The target was the putative HTH-type transcriptional regulator YybR from Actinomycetes.

Target sequence: MADTTAQGLNVKARRYTGPVSEKQAGEQLWDVMLATCPSRSALVTIANKWTVLVVNSLQDGPQRFGDLRGEVGGISAKVLTEQLRALEREGIVARQSYAESPPRVEYELTELGRGLVGPMVSLRTWVEANFADIQQHRQTFDAQD

Starting binder sequence: PSEEDLEELRRLLEAYQRLLEMFEEFKARAKGSGLSQDEIEDELYEYKIVIPDLKEEIGEVIERIRAQ

The two are predicted to dock like this:
Amino acid sequence: MADTTAQGLNVKARRYTGPVSEKQAGEQLWDVMLATCPSRSALVTIANKWTVLVVNSLQDGPQRFGDLRGEVGGISAKVLTEQLRALEREGIVARQSYAESPPRVEYELTELGRGLVGPMVSLRTWVEANFADIQQHRQTFDAQD
Amino acid sequence: PSEEDLEELRRLLEAYQRLLEMFEEFKARAKGSGLSQDEIEDELYEYKIVIPDLKEEIGEVIERIRAQ
């Protein structure tokens, strides 16, 4: 079925088919700019400040829950639990349980999740490099109130 | 049922019993103020995750044995 049409479709941006309809969503292109595209919910989960920090923390290998919570400063255990569950549901992190004495739970990035390291580290780096300018803009804005 | 599956089940059940015993000991320590609040929350998390995960693994092995 995807066979002979490839030759007739090589005129232009071959695999962009326009806004994704529900008829096409399951097998074609995903477009997070479309409100009806189911990929938008994945973007919402991923574009979360805690996700940025968690991915940054896990980039160098598995971590125990308590170590991860300590490294992501300011996150509560409840919020970290919710974030890790959301990331696990998206296939971005994996959980490993060890029935040791005492028991141990570790989280690590999946192969899919490792694809987020570059983008998330870049976002962190940009923020850190530009924060002095951001502070100055904030001060100017806040002085107007 | 395969000998490998029966041995795995035995090993998992022993680990499960040991884990439940350790959880009771942990709860006693948490009452006794031997741990900080952060230590309590982090260790409690470990038990809350590992206990159900181990129970689920046991159930999977049982279903595998039943299918034989």

All structures and binding outcomes here were predicted by computation, and none was measured in an experiment.

The first variant carried M22Q, in the binder's first helix, where methionine had rested against the target's S101. Predicted affinity was essentially unchanged, and the starting design remained the running best. Glutamine kept the contact and added a hydrogen bond to S101, which may only have repaid the cost of taking both polar groups out of water.

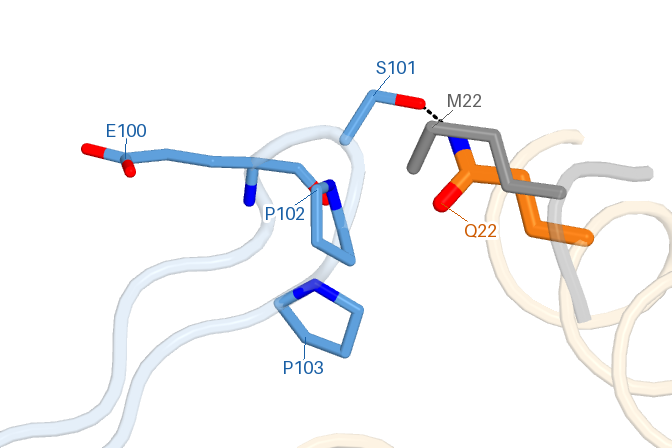
M22Q beside target residues E100 to P103, with the old side chain in gray, the new one in orange and the target's residues in blue. The close-ups each come from a single predicted structure, whose polar contacts are dashed; only those that persist from model to model count as bonds in the text.

D38A and Y47H came together in the binder's second helix, where D38 had formed a salt bridge with target R69 and Y47 had lain against target P103. The modelled interface deteriorated sharply. No reliable placement of the binder emerged, so the cause could have been the missing charge, the smaller ring or both.

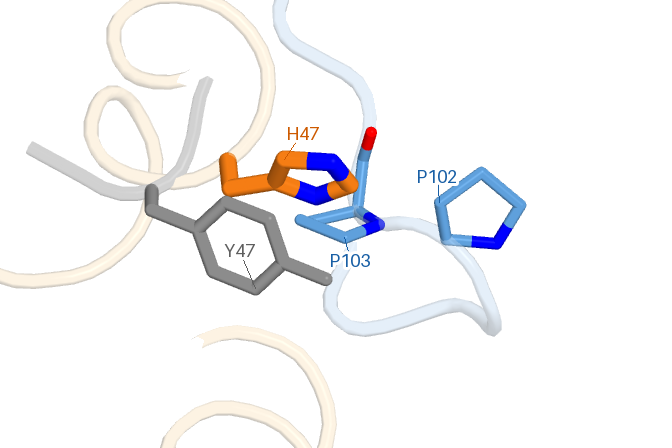
Y47H near target P102 and P103, with the variant laid onto the earlier design's pose.

I49L altered a second-helix residue that touched target R95 and V105. The variant was predicted to bind about as well as the running best and was not kept. Leucine retained only V105. Binder Y45 traded its contacts with target Y107 for A77 and K78, and binder E46 reached target F65, so gains and losses may have cancelled.

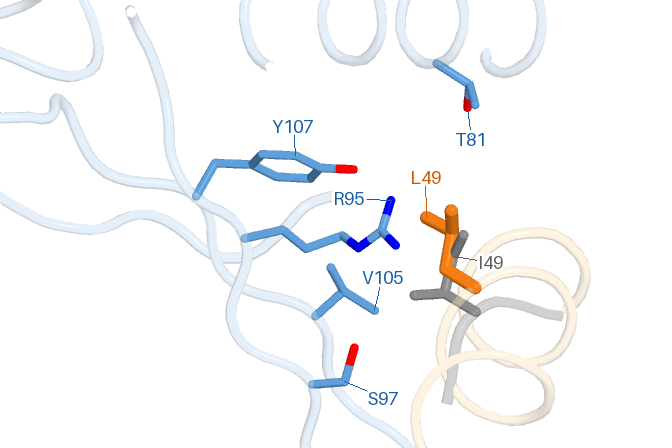
I49L among target T81, R95, S97, V105 and Y107.

The next variant paired M22N with Y47M, replacing side chains that met target S101 and P103, respectively. The result was a large predicted loss. The model could not settle on a bound arrangement, leaving no contacts from which to divide the blame.

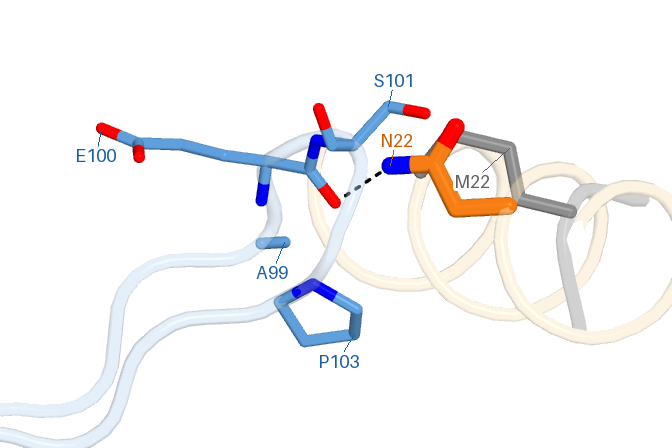
M22N alongside target A99, E100, S101 and P103.

L19M and E43Q changed one residue in each of those helices. Binder L19 had leaned on target P103, while E43 had only grazed target P102. Predicted affinity increased greatly, and this variant became the running best. M19 now spanned target A99 and P103, Q43 settled against P102, and binder L54 reached A99, although binder Y45 no longer pressed on target Y107. A flexible methionine and an uncharged glutamine plausibly suited this proline-rich loop, but neither mutation was tested alone.

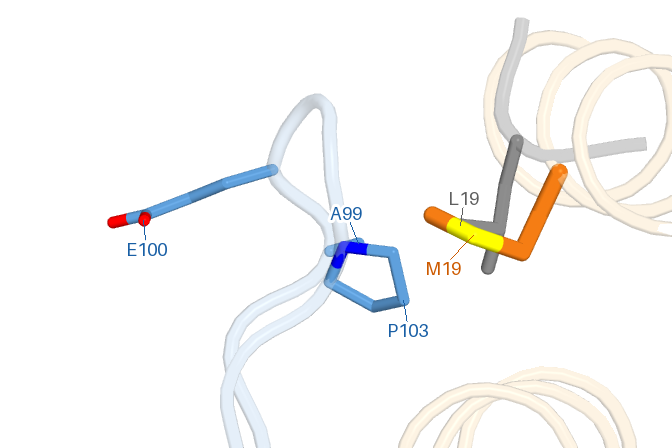
L19M next to target A99, E100 and P103.

On this new background, Y47L exchanged the tyrosine lying against target P103 for a branched aliphatic residue. By the model, the variant was far less likely to bind. Leucine still met P103, but binder Q43 lost target P102. Aromatic rings often stack well on proline, and leucine may have been a poor substitute for that flat face.

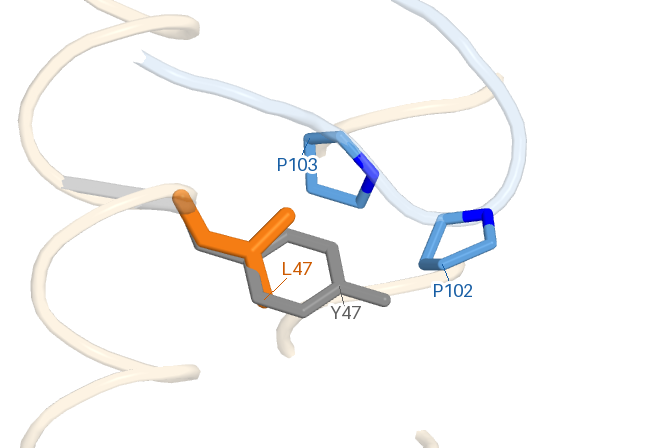
Y47L beside target P102 and P103.

D42R and L54I were introduced together. Binder D42 had sat against target G66 and formed a salt bridge with R69, and L54 had touched target A99. The modelled interface deteriorated. The binder shifted, with R42 only brushing target D67 and I54 scarcely reaching A99. Placing a positive charge near R69 was a likely cause, though the isoleucine could also have contributed.

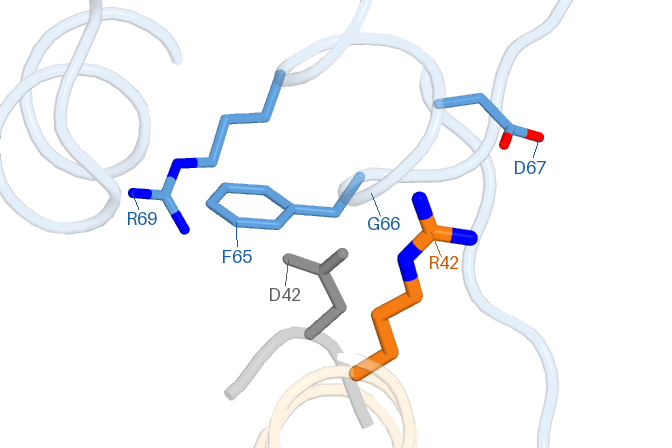
D42R with target F65, G66, D67 and R69.

Y47W offered target P103 a larger ring system in place of the tyrosine that had covered it. This variant was predicted to bind worse. Tryptophan kept the P103 contact, but binder Q43 again parted from target P102. Aromatic character was apparently not enough, and the extra bulk may have disturbed the neighboring fit.

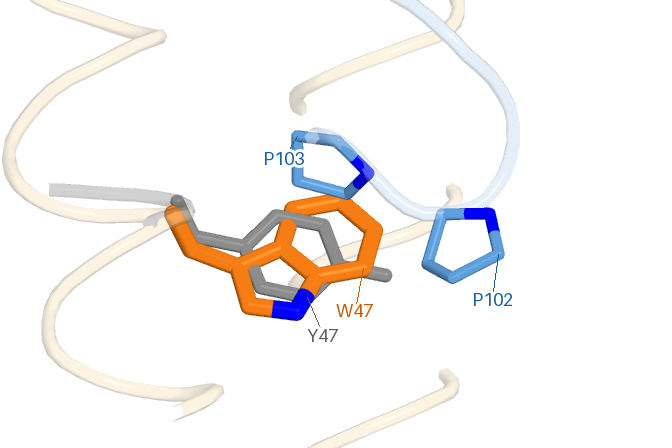
Y47W near target P102 and P103.

Y47M, this time alone, put a flexible chain at the same contact with target P103. Predicted affinity decreased. Methionine still touched P103, and binder D42 even gained target F65, so the contacts did not explain the loss. Together with the leucine and tryptophan variants, it suggested a preference for tyrosine's particular shape.

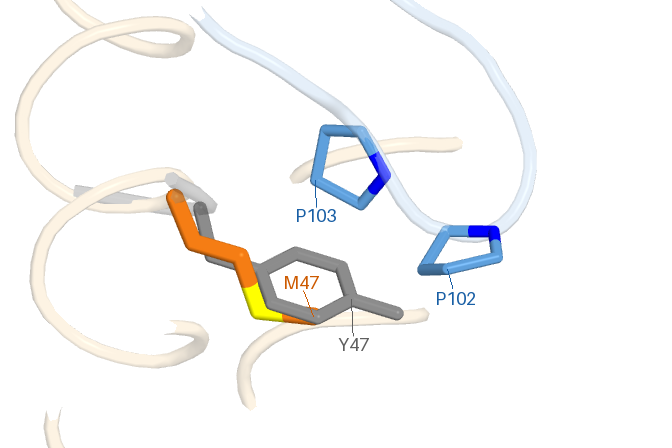
Y47M alongside target P102 and P103.

Another variant combined E41D and Y45K in the second helix. In the running best, E41 had only skimmed target A77, and Y45 had rested on target F65. A predicted loss followed. The shorter D41 made no lasting contact with the target, while K45 kept F65 and hydrogen-bonded to target T81. Reduced reach at position 41 or a charge beside the nonpolar F65 might have outweighed that new bond.

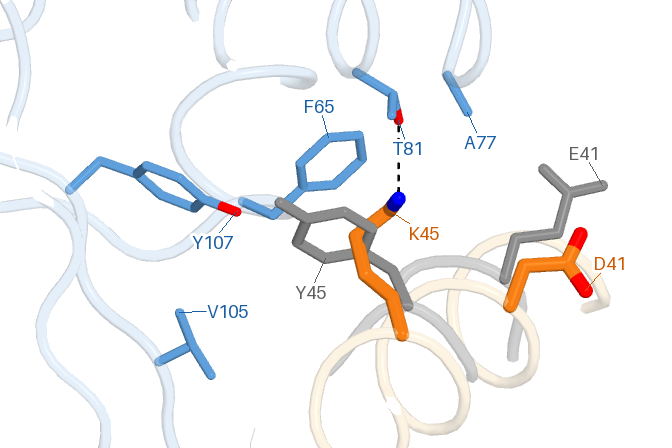
Y45K and E41D among target F65, A77, T81, V105 and Y107.

E46Y replaced a glutamate that touched target R64, R104 and V105, forming a salt bridge with R64 and a hydrogen bond to the V105 backbone. The variant was predicted to bind far worse, and no dependable complex was obtained. Tyrosine lacks the negative charge and was probably too bulky for the site the carboxylate had occupied.

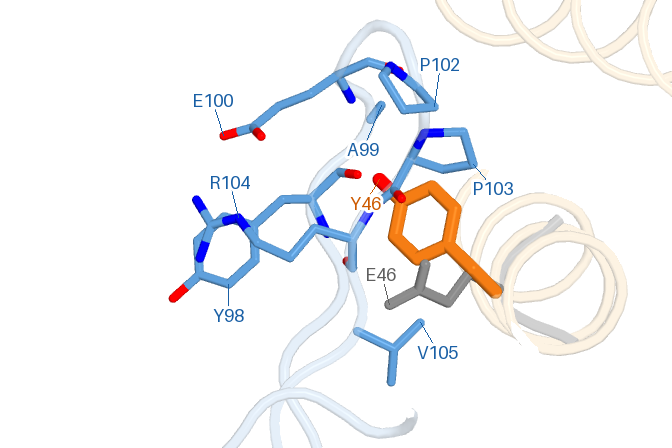
E46Y near target Y98 to E100 and P102 to V105, with the variant laid onto the earlier design's pose.

D53L put a nonpolar side chain where aspartate had made a salt bridge with target R95 and a hydrogen bond to target S97. The model rated this variant less likely to bind. Leucine made only glancing contact with either partner, and a new contact between binder D42 and target F65 apparently could not make up for the polar interactions.

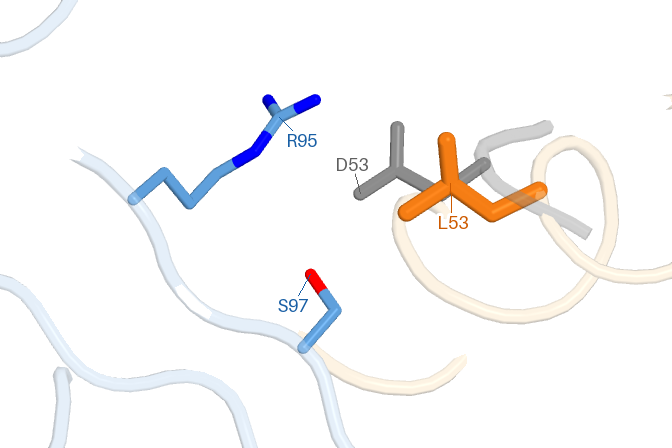
D53L facing target R95 and S97.

E46R and D53Y then changed both of these acids, the first paired with target R64 and the V105 backbone, the second with target R95 and S97. Predicted affinity decreased steeply. The binder's position became uncertain, so no new contacts could be read. Repulsion between binder R46 and target R64 was plausible, but its effect could not be separated from that of removing D53.

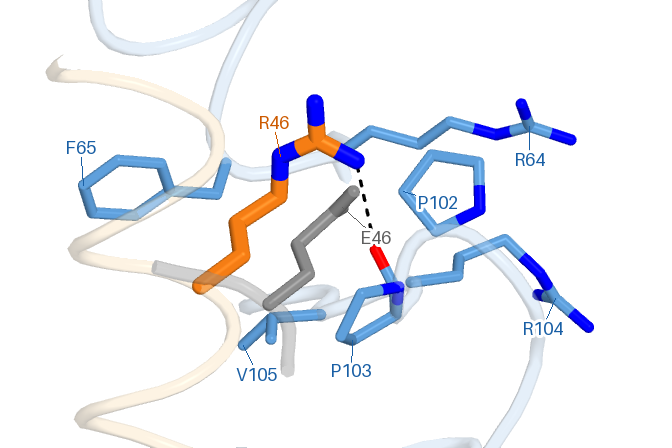
E46R among target R64, F65 and P102 to V105.

M22Q was tried again, now alongside M19 and Q43, with the original methionine still lying against target S101. The modelled interface was neither clearly better nor worse, and M22 stayed. Glutamine again hydrogen-bonded to S101, and binder R18 gained a hydrogen bond to the backbone of target A99. As before, such bonds may have offered little advantage over those made with water.

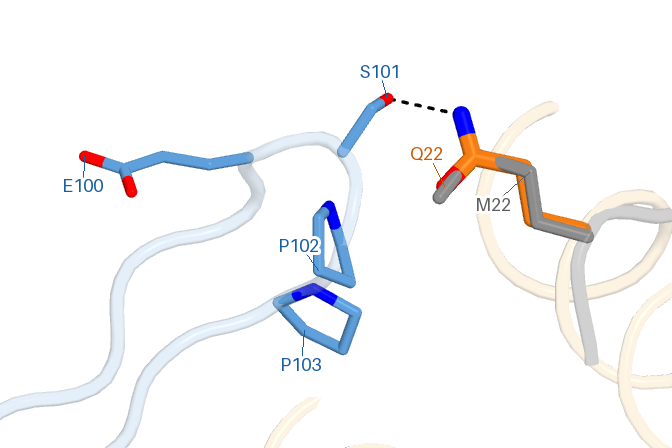
M22Q next to target E100, S101, P102 and P103.

Y45A cut the tyrosine resting on target F65 back to a methyl side chain. This brought a large predicted gain, and the variant became the running best. Alanine still touched F65, and binder E41 gained a hydrogen bond to the backbone of target A77. Removing the bulky ring probably let the helix seat more comfortably, which the long lysine tried earlier might not have allowed.

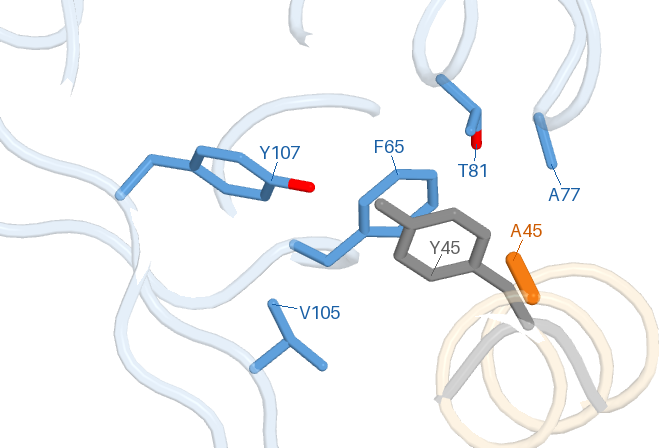
Y45A with target F65, A77, T81, V105 and Y107.

E41H replaced a glutamate that by now lay against target A77, hydrogen-bonded to its backbone and formed a salt bridge with target R69. The modelled interface deteriorated. Histidine hardly reached A77, the backbone of binder D38 lost its hydrogen bond to R69, and binder E46 lost target R104, although binder D42 gained packing against R69. The glutamate's charge and reach had likely helped organize this polar cluster.

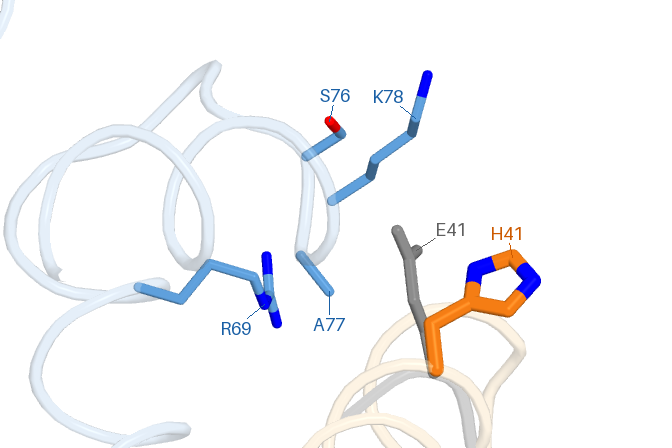
E41H beside target R69, S76, A77 and K78.

The best design overall carried L19M, E43Q and Y45A. It was predicted to bind far better than the starting design, and its interface was modelled with confidence.

Final binder sequence: PSEEDLEELRRLLEAYQRMLEMFEEFKARAKGSGLSQDEIEDQLAEYKIVIPDLKEEIGEVIERIRAQ

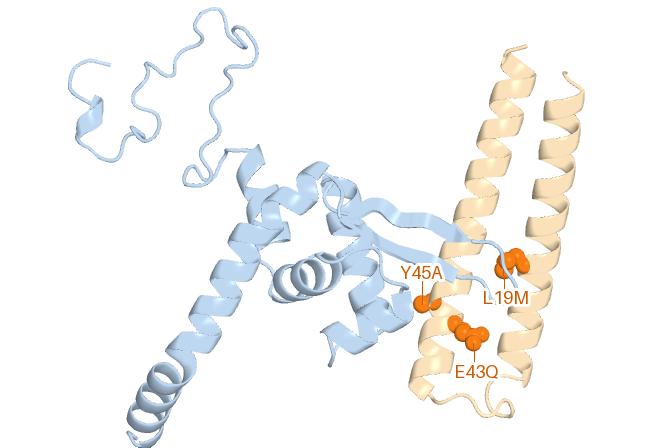
The whole final complex, with the target in pale blue, the binder in pale orange and the side chains that differ from the start as orange spheres.

The predictions favored a binder whose second helix presented acids to the target's arginines. Binder E46 paired with target R64 and the V105 backbone, binder D53 with target R95 and S97, and binder D38, E41 and D42 with target R69. Single mutations supported keeping the acids at positions 41, 46 and 53, whereas the evidence for 38 and 42 came from paired mutations.

Along the target's loop from A99 to P103, the predictions favored close packing by uncharged side chains: tyrosine at binder position 47, and M19 and Q43 as a pair, with V50 and L54 also in contact. Against target F65, a small alanine at binder position 45 was strongly preferred to tyrosine. Binder positions 22 and 49 tolerated glutamine and leucine, respectively, with no predicted benefit.

By the model, the changes to avoid were removing or reversing the charges that met the target's arginines, replacing binder Y47, and placing a bulky side chain at position 45. An added hydrogen bond alone was no assurance of higher predicted affinity.